Designing a minibinder against a Streptomyces TetR family regulator

The target is a TetR family transcriptional regulator C-terminal domain-containing protein from Streptomyces.

Target sequence: MDSFAALHQWADSYIASQDMLRGGCTFGSLAAEVVKAEPSHRDAVADGFERWQALFRRGLSKMRERGELRPEADPAALAHLLTAAFQGGALLDQAAEDSTPLRDALYGALAYIESLAVEG

Starting binder: MTEEEKQELIEKMTKKIFAEMKEIREKMEEVLAEEGVEGAPEKLLALIQQMFEDLEALVEVFFNN

Predicted complex (target, then binder):
């Protein structure tokens, strides 16, 4: 499985699972409310988001090292884009009870990452 | 391992992870209904941390890190 295909497969698996996961408050909204209610938890929540996006950053860095992404690609910025698209898309999916906003957000982020592929 | 066997393993792993996420979400809803955010922020933080573990596990199924 190549790296771009792996990213697409990850996104597709999550989109397909939304009927099972939809309901109640969104994960990101709850995290924000917990920090508001107990500010001493801010670092623990921030660390969770950092650990999660760091997996994308590390993988994207390896793709650039292998020559799959252009040298000017910024893995940290791309990881932020992916995780923001995930969280914002999940919020809109929950509100609409429809996976279209999540799919559009994730595929848009993936299309941008693919635009930084080394042309063969 | 054949490509068919690898795909079956991926499907099994992701189904398990999503089932765990569903259970965590249900526990979050129970805490919210019984105590609210301000009544049980520590319980909710623990569940948030469990959710991050599953989000990380899901990335690792597909993306070699």
């Amino acid at each position: 499985m190549d790296s771009f295909a792996a990213l697409h497969q990850w996104a597709d698996s999550y989109i397909a699972s939304q009927d099972m996961l939809r309901g109640g408050c969104t994960f990101g909204s709850l995290a924000a409310e917990v920090v508001k209610a107990e500010p001493s938890h801010r670092d623990a929540v921030a660390d969770g988001f950092e650990r999660w996006q760091a997996l994308f950053r590390r993988g994207l860095s390896k793709m650039r090292e292998r020559g799959e992404l252009r040298p000017e690609a910024d893995p940290a910025a791309l990881a932020h884009l992916l995780t923001a698209a995930f969280q914002g898309g999940a919020l809109l999916d929950q509100a609409a009870e429809d996976s279209t906003p999540l799919r559009d957000a994730l595929y848009g982020a993936l299309a941008y990452i693919e635009s930084l592929a080394v042309e063969g | 391992m054949t490509e068919e066997e690898k795909q079956e393993l991926i499907e099994k792993m992701t189904k398990k992870i999503f089932a765990e996420m569903k259970e965590i979400r249900e526990k979050m809803e129970e805490v919210l209904a019984e105590e609210g955010v301000e009544g049980a922020p520590e319980k909710l933080l623990a569940l948030i941390q469990q959710m991050f573990e599953d989000l990380e596990a899901l990335v690792e199924v597909f993306f070699n890190n």

Every structure here, and every gain, loss or tie, is a computed estimate rather than a measurement.

What happens when the binder takes R25Y, Q49R and E56D together? Arg25 hydrogen-bonds to the target's Leu21 backbone, Gln49 grazes its Ala44, and Glu56 forms a salt bridge with its Arg51 beside Trp52 and Leu55.

Result: The variant is far less likely to bind, by the model, which cannot place it reliably. Disrupted polar contacts may be responsible, but no single substitution can be blamed.

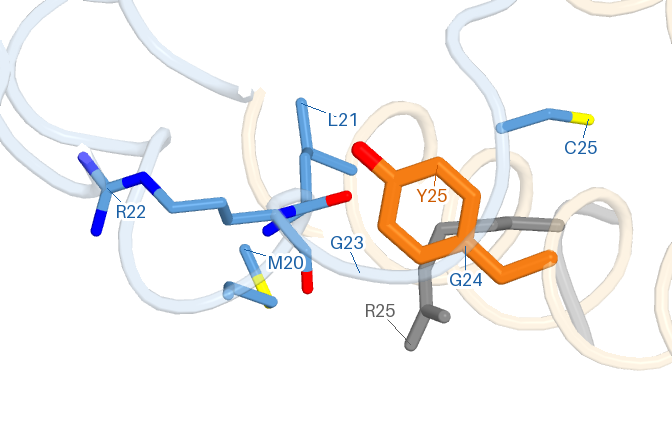
R25Y overlaid on the earlier pose near target Leu21 to Cys25, with the old side chain gray, the new one orange and target residues blue. In every panel, a dashed line is a polar contact in that particular model; the text follows the consensus of the predictions, so the two can differ.

Does I10S matter, given that Ile10, in the binder's first helix, only brushes target Met1?

Result: Predicted binding is about the same, and the starting design remains the running best. Ser10 makes no consistent contact, and the binder's Gln7 and Lys22 lose theirs, suggesting that all are peripheral.

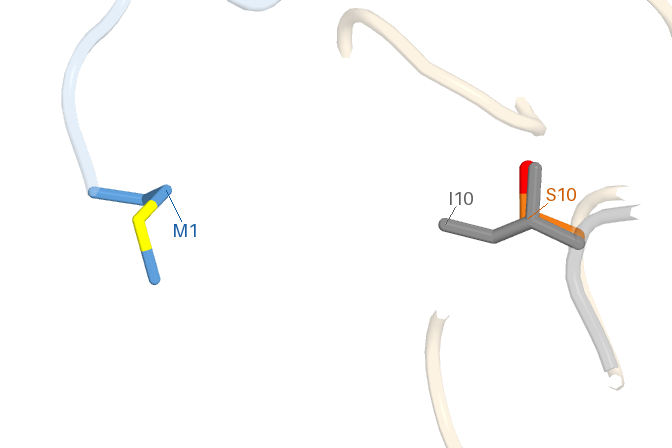
I10S beside target Met1.

What about F63E? Phe63, at the end of the binder's second helix, nestles among target Leu7, Phe56, Gly59 and Met63.

Result: The variant scores far below the running best and has no dependable pose. Burying a charge in this hydrophobic pocket is probably costly.

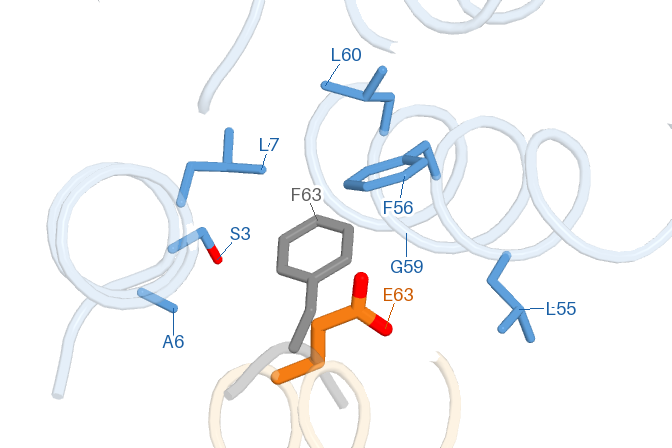
F63E overlaid on the earlier pose, with target Leu7, Phe56 and Gly59.

How do F18W, L44M and E56I fare? The binder's Phe18 lies along target Ser13, Tyr14, Ser17, Met20 and Leu21. Its Leu44 meets target Leu30 and Val34, and its Glu56 pairs with target Arg51.

Result: The set is predicted to weaken binding greatly, leaving the binder's placement uncertain. Crowding by tryptophan is one possibility, but the effects cannot be separated.

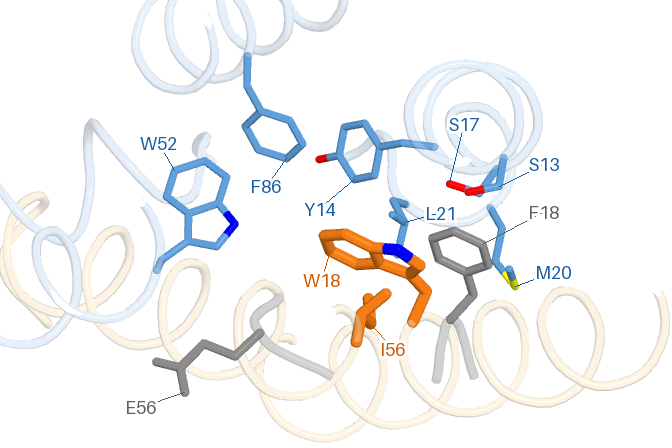
F18W and E56I overlaid on the earlier pose, with target Tyr14, Leu21 and Trp52.

What does L45E do, where the binder's second helix rests a leucine against target His41 and Ala44?

Result: The modelled interface deteriorates sharply, and no trustworthy pose emerges. The leucine likely covers a surface where a carboxylate would give up water with little in return.

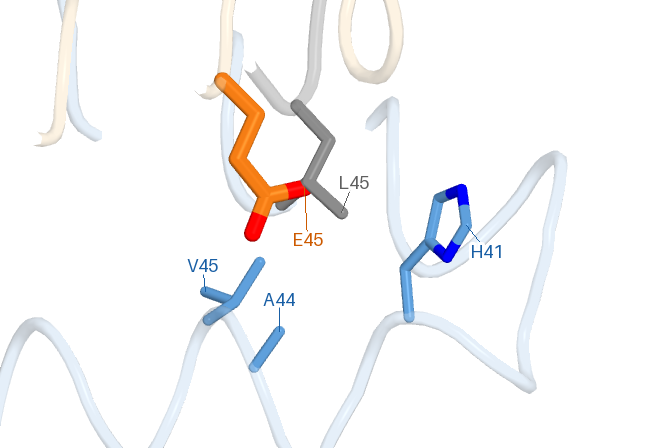
L45E overlaid on the earlier pose, with target His41, Ala44 and Val45.

What of F62H? The binder's Phe62 sits against target Gln9, Trp10 and Ser13.

Result: This is predicted to strengthen binding and becomes the running best. His62 still touches Gln9 and Trp10, and now hydrogen-bonds to Gln9. A polar ring seems to suit this partly polar patch.

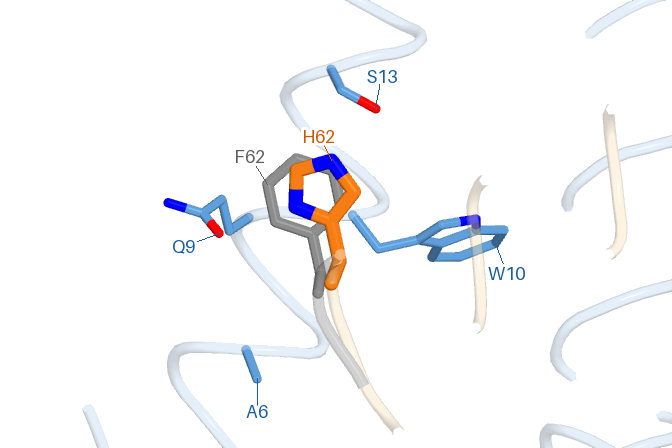
F62H with target Gln9, Trp10 and Ser13.

How does E29D play out? Glu29, in the binder's first helix, touches Gly24 in a target loop and hydrogen-bonds to the Cys25 backbone.

Result: The variant scores level with the running best and is not kept. The shorter Asp29 loses its hold on the loop while other contacts shuffle, so that hydrogen bond appears dispensable.

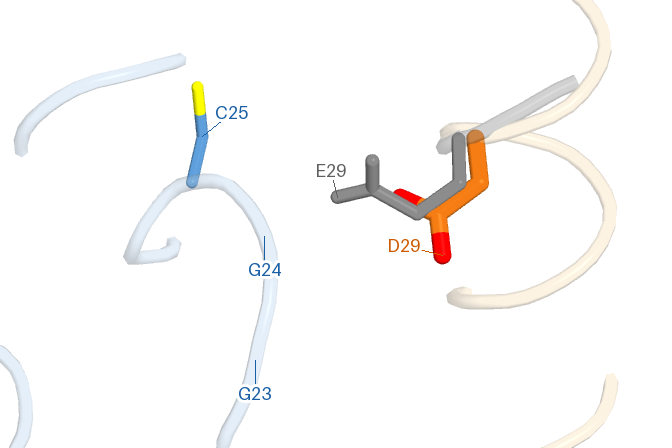
E29D with target Gly23, Gly24 and Cys25.

What follows from combining P41T, F52L and E56M in the binder's second helix? Pro41 touches target Glu38, Phe52 lies against target Phe27, Gly48 and Phe49, and Glu56 holds the salt bridge to target Arg51.

Result: The modelled interface improves, and all three substitutions enter the running best. Thr41 stays beside Glu38, Leu52 adds contact with target Trp52, and Met56 lies across target Arg51, Trp52 and Leu55. The binder's Glu53 takes over the salt bridge. Nonpolar cover with the charge pair preserved may explain the gain, though the credit belongs to the set.

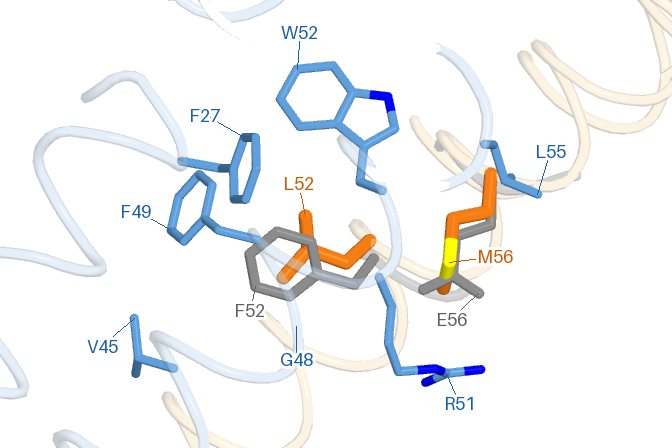
F52L and E56M with target Phe27, Phe49, Arg51 and Trp52.

Where does L55H lead? The binder's Leu55 sits among the target's aromatic Phe27, Trp52 and Phe86.

Result: The variant is more likely to bind, by the model, and becomes the running best. His55 keeps those neighbors and hydrogen-bonds to target Tyr14, while the binder's Thr41 gains a hydrogen bond to target His41. A compact polar ring apparently fits because it finds a partner within the aromatic pocket.

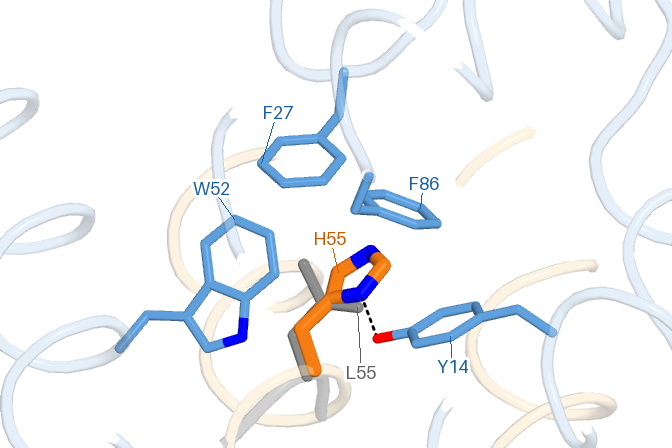
L55H with target Tyr14, Phe27, Trp52 and Phe86.

And H55R, which replaces the binder histidine bonded to target Tyr14 in that pocket?

Result: It scores below the running best, so histidine stays. Arg55 keeps touching Phe27, Trp52 and Phe86 but trades Tyr14 for a hydrogen bond to target Gln87. That bond probably does not repay placing a long, charged side chain here.

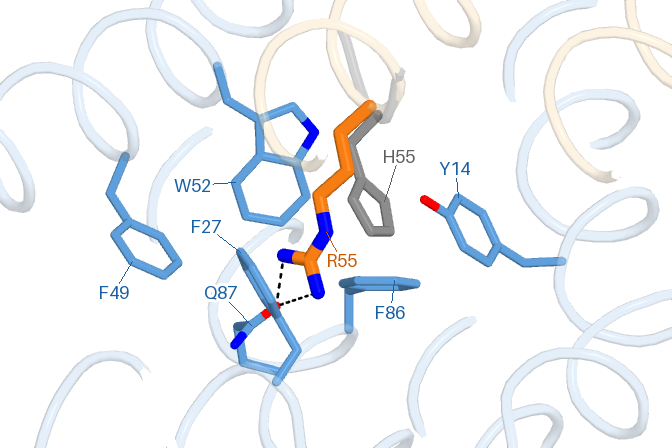
H55R with target Tyr14, Trp52, Phe86 and Gln87.

What is the effect of E38P? Glu38, in the loop between the binder's helices, has only glancing contact with target Ala37.

Result: Predicted binding weakens drastically, and the model settles on no clear pose. The contacts do not explain this; proline may distort the turn that positions the helices.

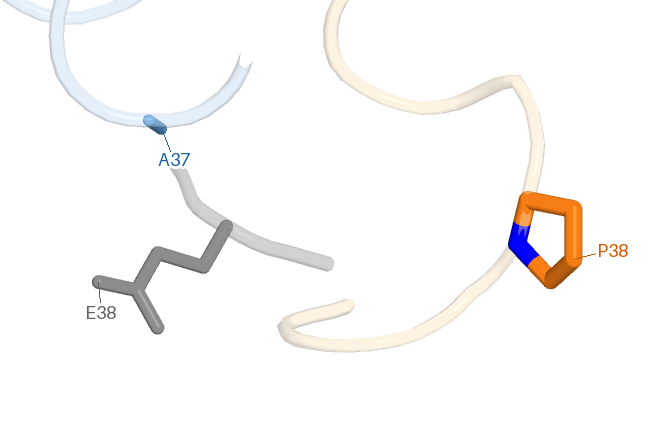
E38P overlaid on the earlier pose beside target Ala37.

How does E29M compare, replacing the binder glutamate that reaches target Gly24 and the Cys25 backbone?

Result: The model sees little difference, and Glu29 stays. Met29 touches Gly24 without the hydrogen bond, which again suggests that the bond contributes little.

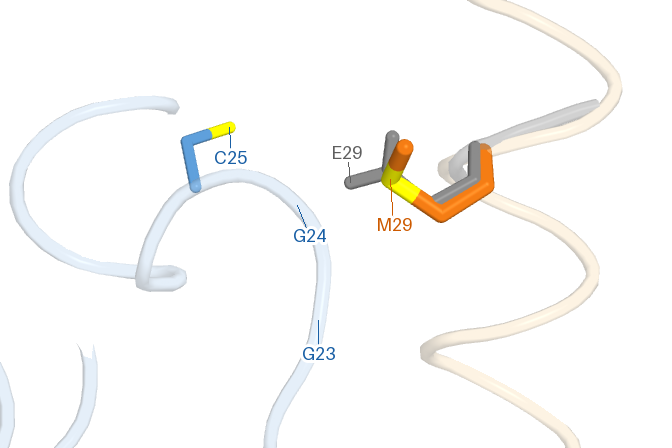
E29M with target Gly23, Gly24 and Cys25.

What comes of Q49W, at a binder position that just skims target Ala44?

Result: The variant ties with the running best and is set aside. Trp49 spreads over target Ala44, Asp47, Gly48 and Arg51, but the binder's Glu53 loses its salt bridge to Arg51. Gain and loss may cancel.

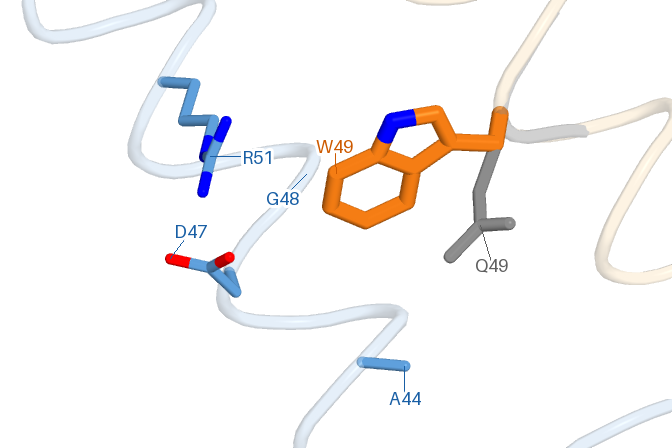
Q49W with target Ala44, Asp47, Gly48 and Arg51.

What happens with E42T, L44V and N64W? The binder's Glu42 grazes target His41, its Leu44 meets target Leu30 and Val34, and its Asn64 hydrogen-bonds to the target's Leu55 backbone.

Result: Together they are predicted to weaken binding and are dropped. Thr42 remains marginal, Val44 reaches only Val34, and Trp64 gives up the hydrogen bond for slight contact with target Lys62. The binder's Arg25 also loses its bond to target Leu21. Any of these losses could contribute.

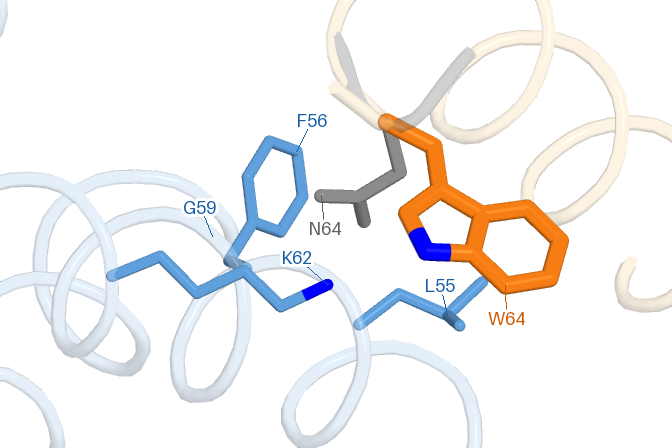
N64W with target Leu55, Phe56, Gly59 and Lys62.

Does E60A change things, where the binder's Glu60 leans on target Leu55?

Result: Predicted binding is essentially unchanged, and the running best stands. Ala60 has no lasting target contact, so the glutamate probably adds little.

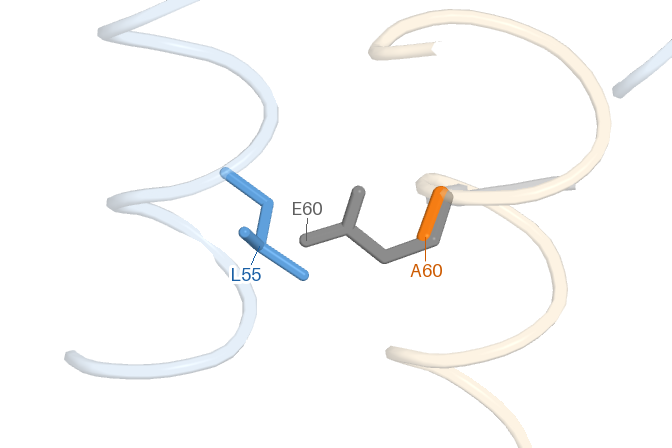
E60A beside target Leu55.

What about restoring phenylalanine with L52F? The binder's Leu52 touches target Phe27, Gly48, Phe49 and Trp52.

Result: The two score about equally, and leucine is retained. Phe52 keeps those contacts except Trp52. Either hydrophobic side chain seems adequate, so the earlier three-substitution gain probably owes more to Thr41, Met56 or both.

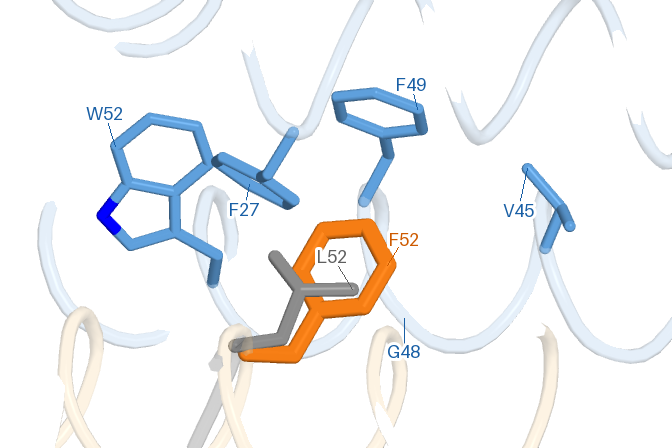
L52F with target Phe27, Gly48, Phe49 and Trp52.

How do E29M, L32F and V59A behave together? The binder's Glu29 reaches target Gly24 and Cys25, its Leu32 touches target Leu30, and its Val59 rests on target Leu55 and Phe56.

Result: The modelled interface deteriorates, and the variant is discarded. Met29 and Phe32 keep Gly24 and Leu30 respectively, but Ala59 loses Leu55, and the binder's Asn64 loses its hydrogen bond. Since E29M alone is neutral, suspicion falls on the bulkier Phe32, the smaller Ala59 or both.

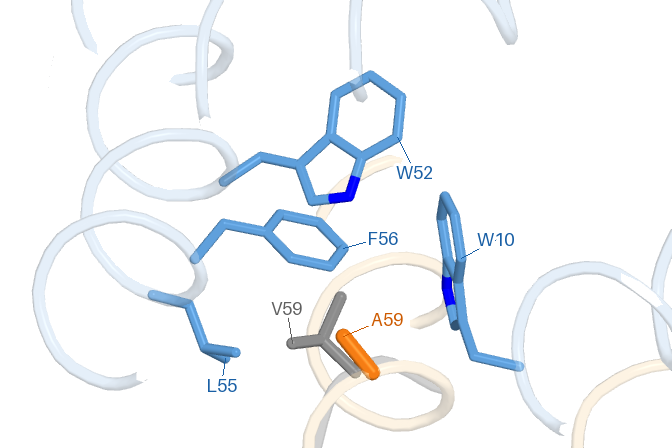
V59A with target Trp10, Trp52, Leu55 and Phe56.

What does F63N do? The binder's Phe63 now fills the pocket of target Leu7, Phe56, Gly59, Leu60 and Met63.

Result: The variant is less likely to bind, by the model, and Phe63 stays. Asn63 abandons the pocket and hydrogen-bonds to the target's Met1 backbone, while the binder's His62 and Asn64 lose their hydrogen bonds. As with glutamate, a polar side chain seems a poor replacement for the buried ring.

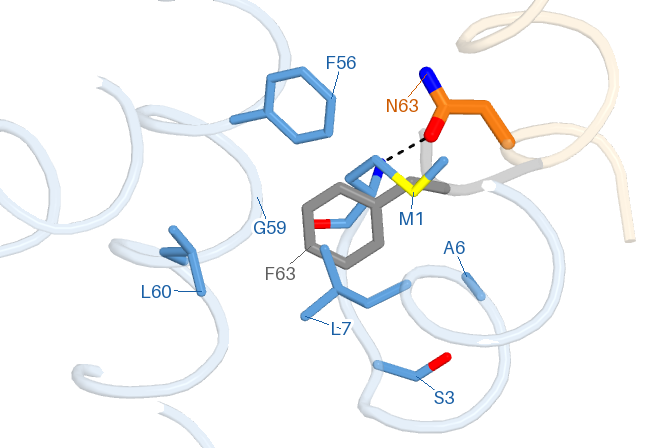
F63N with target Met1, Leu7, Phe56 and Leu60.

The best design overall carries P41T, F52L, L55H, E56M and F62H. It scores far above the start, with a confidently predicted interface.

Final binder: MTEEEKQELIEKMTKKIFAEMKEIREKMEEVLAEEGVEGATEKLLALIQQMLEDHMALVEVHFNN

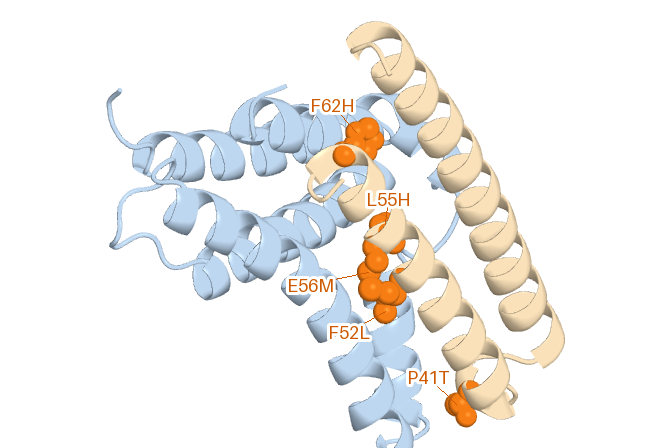
The final complex, with the target pale blue, the binder pale orange and side chains that differ from the start as orange spheres.

For this target, the predictions favor a mostly hydrophobic second helix. Binder position 63 wants a large nonpolar side chain in the pocket by target Phe56, position 45 favors leucine over glutamate, and position 52 accepts leucine or phenylalanine. The binder's Phe18, Leu32, Leu44, Ile48 and Val59 supply further nonpolar contact, though none is tested alone.

Polar rings are favored where they find partners: binder His55 with target Tyr14, and binder His62 with target Gln9. Thr41 and Met56 are supported as part of a set, with the binder's Glu53 pairing with target Arg51. Binder positions 10, 29, 49 and 60 look tolerant. The predictions argue against polar replacements for Phe63, glutamate at 45, arginine at 55 and proline at loop position 38.